# Reshaping a nanobody interface with VirB7

The starting design is a nanobody that sits across several strands and neighbouring loops of VirB7, a putative type IV secretion system lipoprotein from Sphingomonas. Nothing was tested in an assay: all structures and effects on binding are a model's predictions.

Target: MKRSLLALPIAAMLAGCLSTPPPPPAPYRAIGTEPFWNLLIDEHHITFTQMDGQPVQQPTPRPINGIAGEIYQTPRIHVNIVHSRSCSDGMSDRVYPDTVQVDVDGRRFNGCGGL

Starting nanobody: EVQLVESGGGLVQPGGSLRLSCAASRFISGGQRLYWVRQAPGKGLEWVSEIDTDDGDTKYPDSVKGRFTISRDNAKNTLYLQMNSLRPEDTAVYYCAALYDYRTGGSYYNRFYRGQGTLVTVSS

Predicted starting complex, target first:
């Protein structure tokens, strides 16, 4: 009699209480400073955020892959990521791997990403 | 909700120093970016410093680089801006701001929070 199958769910629940689940993968981040903006891309959503105003969020589409980078297209947000290997935010000595252009509701924003 | 309260503003002569503080209502932990921004009379918002809470990396525009230093004290949940060699063009209302990351349903969001500001006047 295989009564051990009924015990496995209980043991799994107790093991879950003794361990934390792994964190989800970090999102892709892009930034700009003139004006101030932030972009997150994960499996579910692209989120564009400015210091003032409401964030704009769209479902993450499949990217269009090219030789130089990726493009994400949604009704409200278009993202062009170029793997330039050299992008400066003008604020630090940090060099970003990507140059990023974001169009949101017909407005263009330029910045860096990949860190 | 996150609440941010700035203090330490005032009147100072050119060449002087001032230290601003920002008390946060929640622990400042990894996954946030913390900022000082300012608004001079009749002008838009200008950022003046950033610190990344994950790696401690700091950023400054050329206008303040070498004169301003952002720092934090995790035990006190406080952000600081040390301002040295102050100039009349540094006169502004200074705000602290935070970009907090949230997670729900396996997806990430973020939101900016900003305090009410503290006035710094640099004048003879």
């Amino acid at each position: 009699m295989k009564r051990s199958l009924l015990a496995l769910p209980i043991a799994a629940m107790l093991a879950g209480c003794l361990s934390t689940p792994p964190p989800p993968p970090a999102p892709y981040r892009a930034i700009g400073t003139e004006p101030f903006w932030n972009l997150l891309i994960d499996e579910h959503h692209i989120t564009f955020t400015q210091m003032d105003g409401q964030p704009v969020q769209q479902p993450t589409p499949r990217p269009i892959n090219g030789i130089a980078g990726e493009i994400y297209q949604t009704p409200r947000i278009h993202v062009n990521i170029v793997h330039s290997r050299s992008c400066s935010d003008g604020m630090s000595d940090r060099v970003y791997p990507d140059t990023v252009q974001v169009d949101v509701d017909g407005r263009r924003f330029n910045g860096c990403g990949g860190l | 909700e996150v609440q941010l309260v700035e203090s330490g503003g005032g009147l100072v002569q050119p060449g002087g120093s001032l230290r601003l503080s920002c008390a946060a209502s929640r622990f400042i932990s990894g996954g946030q970016r913390l900022y000082w921004v300012r608004q001079a009379p009749g002008k838009g918002l200008e950022w003046v410093s950033e610190i990344d809470t994950d790696d401690g990396d700091t950023k400054y525009p050329d206008s303040v680089k070498g004169r301003f230093t952002i720092s934090r004290d995790n035990a006190k949940n406080t952000l600081y801006l040390q301002m040295n060699s102050l100039r009349p063009e540094d006169t502004a209302v200074y705000y602290c701001a935070a970009l907090y990351d949230y997670r729900t349903g396996g997806s990430y969001y973020n939101r900016f929070y900003r305090g009410q500001g503290t006035l710094v006047t640099v004048s003879s």

Numbering is sequential along each chain, with no antibody scheme. Residues belong to the nanobody unless marked as the target's.

CDR3 covers the strands, where Asp101 pairs with target Arg29 and Asn110 hydrogen-bonds to target Asn38 and Thr49. Tyr35, Val37, Trp47 and Phe112 gather around a hydrophobic patch formed by target Phe36 and Met51, while CDR2 meets the target loop carrying Arg94. Each mutant is built on and compared with the reference, the best design so far.

## CDR3 on the target's strands

With threonine in place of Leu99, predicted affinity decreases. Leucine rests against target Asn38, and the shorter, more polar threonine may fill that space poorly, though the model cannot place this mutant reliably.

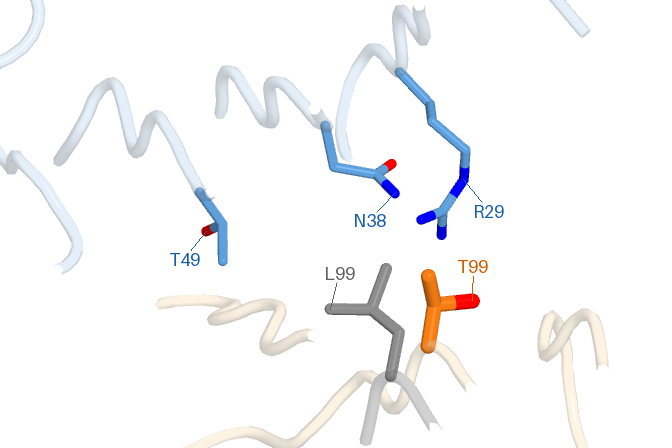
Threonine (orange) in place of Leu99 (gray), with target Arg29, Asn38 and Thr49 in blue. Only one of the repeated predictions is pictured each time, with dashes for its possible hydrogen bonds; the discussion ignores those that don't recur across predictions.

Tyrosine in place of Ser107, with glycine in place of Asn110, is predicted to be damaging. Serine hydrogen-bonds to target Asp42 and His45, where tyrosine may be too bulky, and glycine cannot reproduce the asparagine's side-chain bonds. No dependable pose emerges, and either change could be responsible.

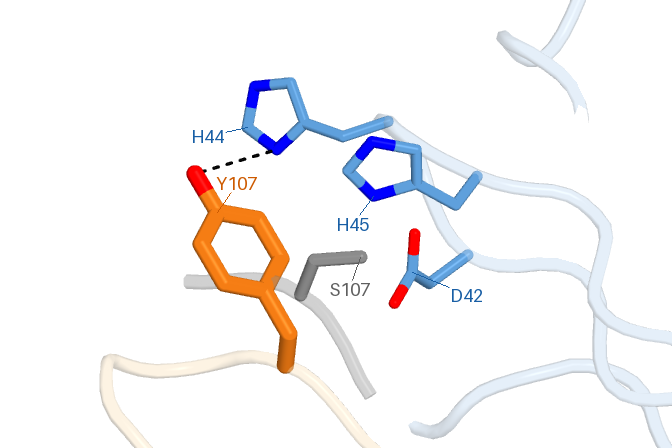
Tyrosine in place of Ser107, beside target Asp42, His44 and His45.

Histidine in place of Asn110 comes out behind in the prediction. Asparagine bridges target Asn38 and Thr49 while touching target Leu40. A rigid ring may not match that geometry, although the mutant's placement is uncertain.

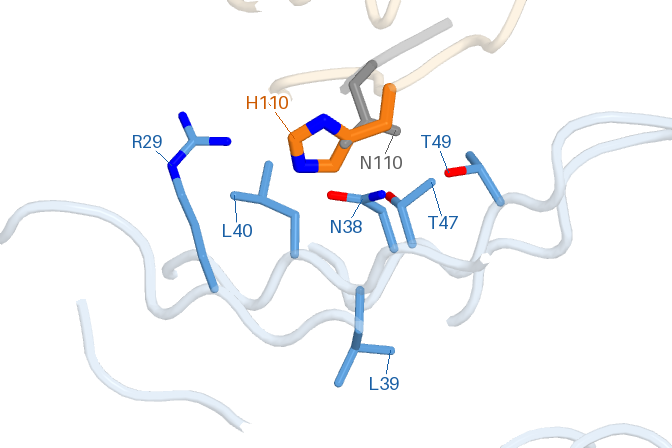
Histidine in place of Asn110, near target Asn38, Leu40 and Thr49.

## The Arg94 loop and the hydrophobic patch

The mutant with arginine in place of Lys59 and threonine in place of Gly105 is predicted to bind worse. Lysine lies against target Ser92, and glycine only grazes target His44. Without a trustworthy new pose, these contacts leave the result unexplained.

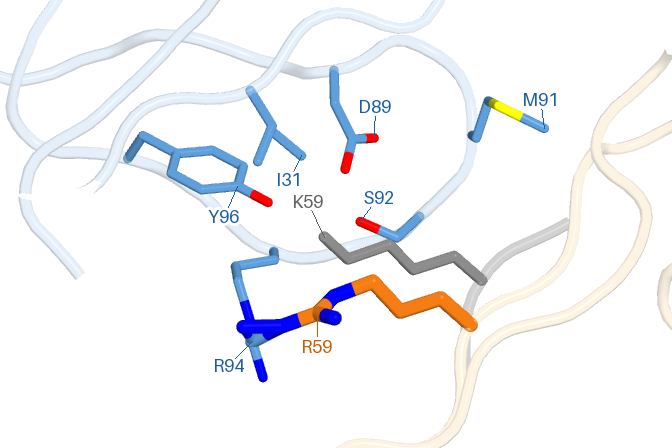
Arginine in place of Lys59, near target Asp89, Ser92 and Arg94.

With phenylalanine in place of Tyr35 and glutamate in place of Asp101, predicted affinity increases, and this mutant becomes the reference. The ring now touches target Met51 as well as Phe36, and glutamate keeps the salt bridge to target Arg29. Arg33 no longer sits near that like charge, though Ser107 loses its hydrogen bonds. Shedding a hydroxyl may suit the hydrophobic patch, but the longer acid could also contribute.

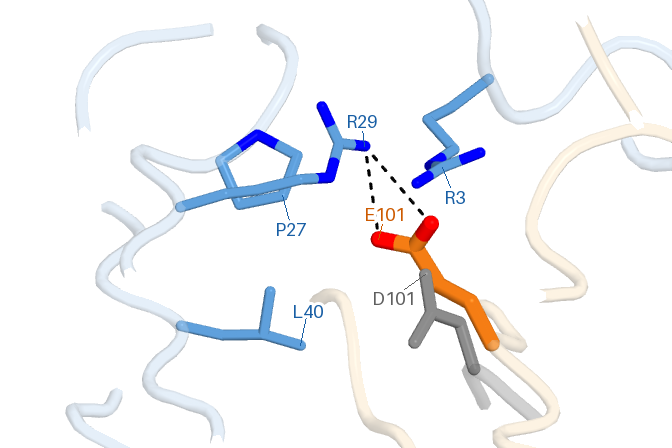
Glutamate in place of Asp101, with target Pro27, Arg29 and Leu40.

Threonine in place of Lys59, with arginine in place of Phe112, is predicted to be severely damaging. In this reference, lysine forms a salt bridge with target Asp89, and Phe112 lies against target Phe36, Thr49, Gln50 and Met51. The mutant has no reliable pose. Losing the bridge and pushing a charge into the patch are both plausible costs.

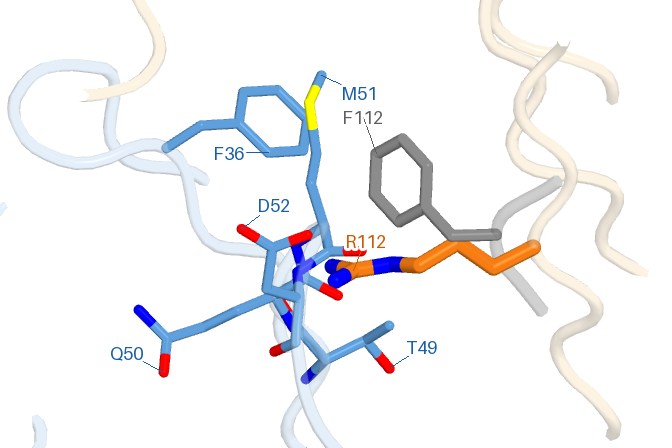
Arginine in place of Phe112, overlaid on the reference pose near target Phe36, Thr49 and Met51.

Tyrosine in place of Asp57 leaves predicted affinity about level, so the reference stands. The salt bridge to target Arg94 goes, but the ring lies against that arginine, which may compensate.

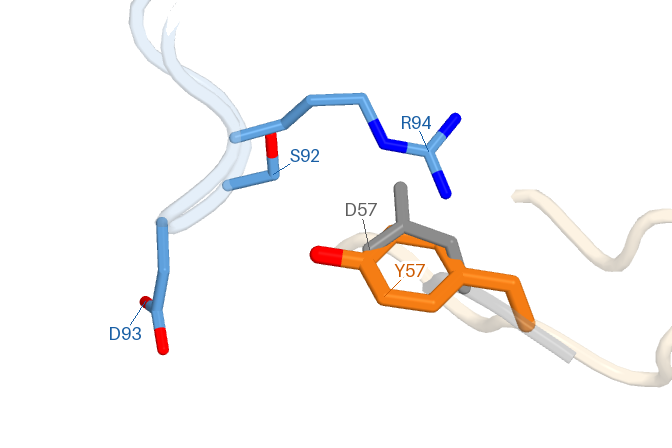
Tyrosine in place of Asp57, beside target Ser92, Asp93 and Arg94.

Methionine in place of Glu50, with tryptophan in place of Lys59, comes out ahead in the prediction, and both are kept. Glutamate had no steady partner, whereas methionine reaches target Phe36. Tryptophan trades the salt bridge with target Asp89 for a hydrogen bond and spreads over target Met91, Ser92 and Arg94. Either change may help by burying more nonpolar surface.

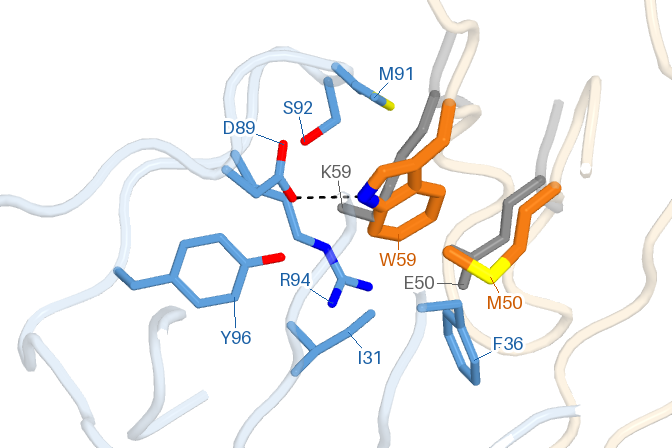
Tryptophan in place of Lys59 and methionine in place of Glu50, with target Phe36, Asp89, Met91 and Arg94.

## The rim and the CDR1 face

With serine in place of Asp55 and tyrosine in place of Gly106, the nanobody is predicted to bind worse. A salt bridge to target Arg94 becomes a hydrogen bond, while tyrosine, like glycine, only brushes target Pro24 and His44. The added ring seems to offer little in return for the lost charge.

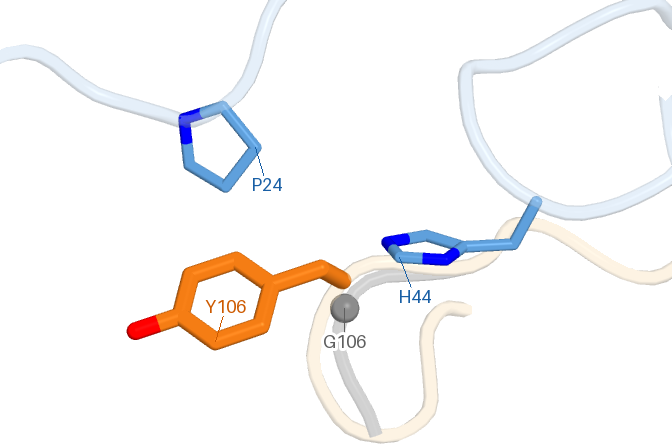
Tyrosine in place of Gly106, near target Pro24 and His44.

Histidine in place of Phe35, with lysine in place of Tyr109, falls far behind in the prediction. Histidine still touches target Phe36 and Met51 but brings polarity to the patch. Lysine gives up the tyrosine's contact with target Gln57, and Trp47 loses its hydrogen bond to the backbone of target Thr33. Any of these could matter.

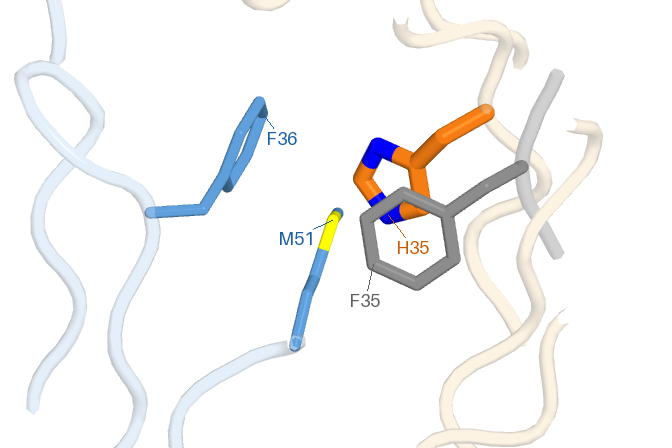
Histidine in place of Phe35, beside target Phe36 and Met51.

Phenylalanine in place of Arg33 is predicted to be advantageous and joins the reference. Arginine hydrogen-bonded to target Asn38 but sat near the positive target Arg94, whereas phenylalanine rests on target Ile31. Hydrophobic contact and relief from repulsion probably outweigh the lost bond.

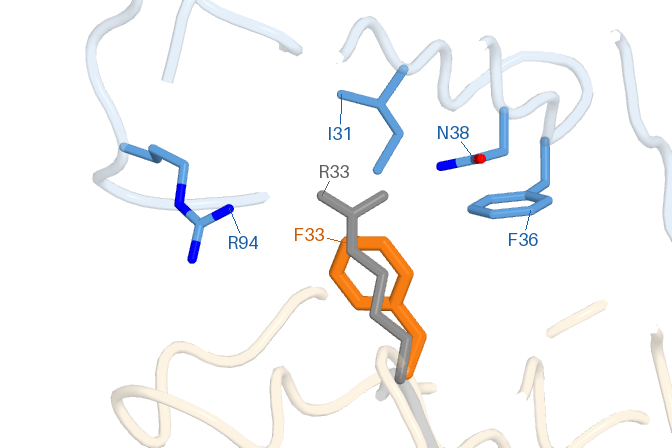
Phenylalanine in place of Arg33, with target Ile31, Phe36, Asn38 and Arg94.

With tyrosine in place of Phe35 and serine in place of Asp57, predicted affinity decreases sharply. Tyrosine keeps the ring's contacts, but Leu99 and Phe112 lose touch with target Phe36. Serine turns the salt bridge to target Arg94 into a hydrogen bond. Since removing that charge was tolerated earlier, the returning hydroxyl at 35 is the likelier cause, though it is not isolated.

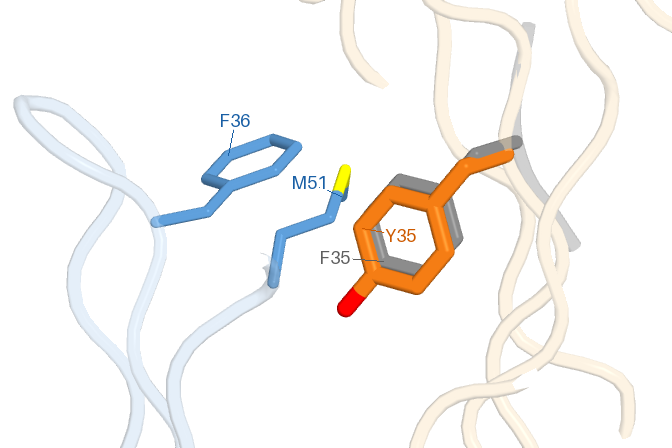
Tyrosine in place of Phe35, beside target Phe36 and Met51.

Serine in place of Arg103 is predicted to be tolerated, with no clear gain, and is not kept. Both residues touch target Pro24, suggesting that this contact needs neither length nor charge.

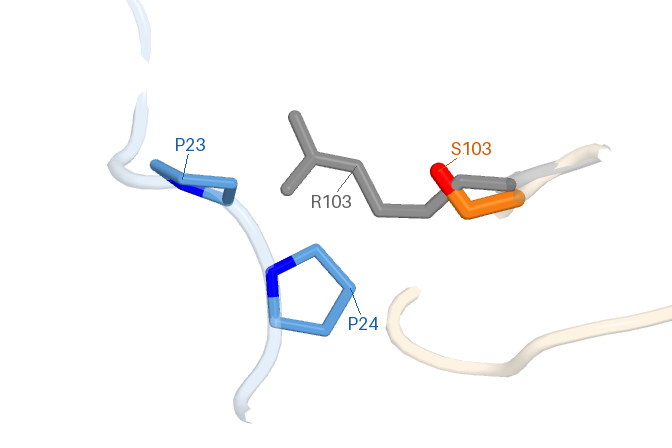
Serine in place of Arg103, near target Pro23 and Pro24.

## Hydrogen bonds from CDR2 and CDR3

The mutant with glutamate in place of Trp59 and glutamine in place of Ser107 is predicted to bind far worse. It cannot be placed with confidence. Glutamate removes the broad ring and may repel target Asp89, while glutamine may be too long to copy the serine's bonds to target Asp42 and His45.

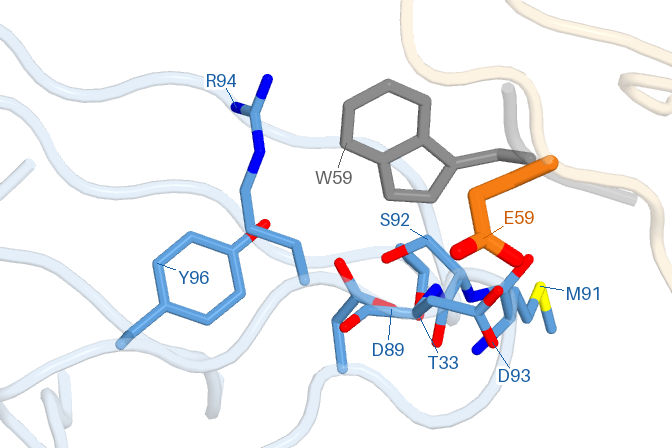
Glutamate in place of Trp59, overlaid on the reference pose near target Asp89, Met91, Ser92 and Arg94.

Proline in place of Trp59 lowers predicted affinity steeply. It still touches target Met91 and Ser92, but loses the hydrogen bonds to target Asp89 and Ser92 and the contact with target Arg94. Trp47 also parts from target Thr33 and Met51, so the disturbance appears to spread beyond one position.

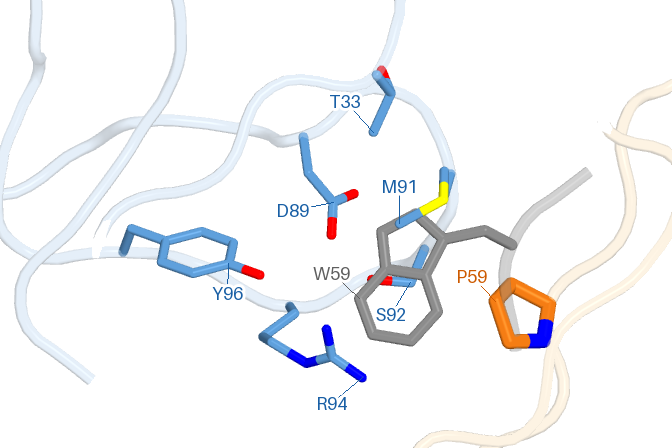
Proline in place of Trp59, with target Thr33, Asp89, Met91 and Ser92.

With threonine in place of Asp57 and glutamine in place of Asn110, the nanobody is predicted to bind better, and both changes are kept. Threonine hydrogen-bonds to and leans on target Arg94, replacing the salt bridge. Glutamine preserves the amide's bonds to target Asn38 and Thr49, while Tyr108 loses contact with target Pro24 and Ala26. The contacts do not clearly explain the gain.

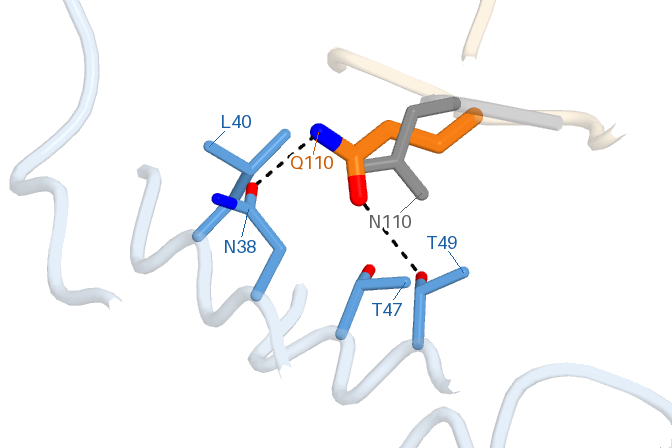
Glutamine in place of Asn110, with target Asn38, Leu40, Thr47 and Thr49.

## The whole interface

This mutant is the best design overall and is predicted to bind far better than the start. Its changes are Phe33, Phe35, Met50, Thr57, Trp59, Glu101 and Gln110.

Final nanobody: EVQLVESGGGLVQPGGSLRLSCAASRFISGGQFLFWVRQAPGKGLEWVSMIDTDDGTTWYPDSVKGRFTISRDNAKNTLYLQMNSLRPEDTAVYYCAALYEYRTGGSYYQRFYRGQGTLVTVSS

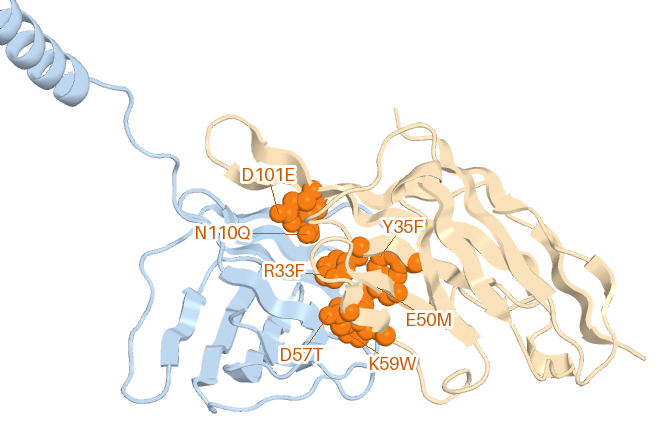
The final complex, with the target pale blue, the nanobody pale orange and side chains that differ from the start as orange spheres.

The predictions favor a nonpolar centre, with Phe35, Met50, Leu99 and Phe112 around the patch at target Phe36 and Met51, Trp47 alongside, and Phe33 on target Ile31. At the target's Arg94 loop, the favored design has tryptophan at 59 for packing and hydrogen bonding, and acids at 52 and 55, while 57 can be neutral. In CDR3 it keeps an acid at 101 facing target Arg29, a small hydroxyl at 107 and an amide at 110.

Single changes argue against arginine at 33, proline at 59, threonine at 99 and histidine at 110. Paired changes suggest, less firmly, avoiding a polar ring at 35, an acid at 59, bulk at 107 and a positive charge at 112.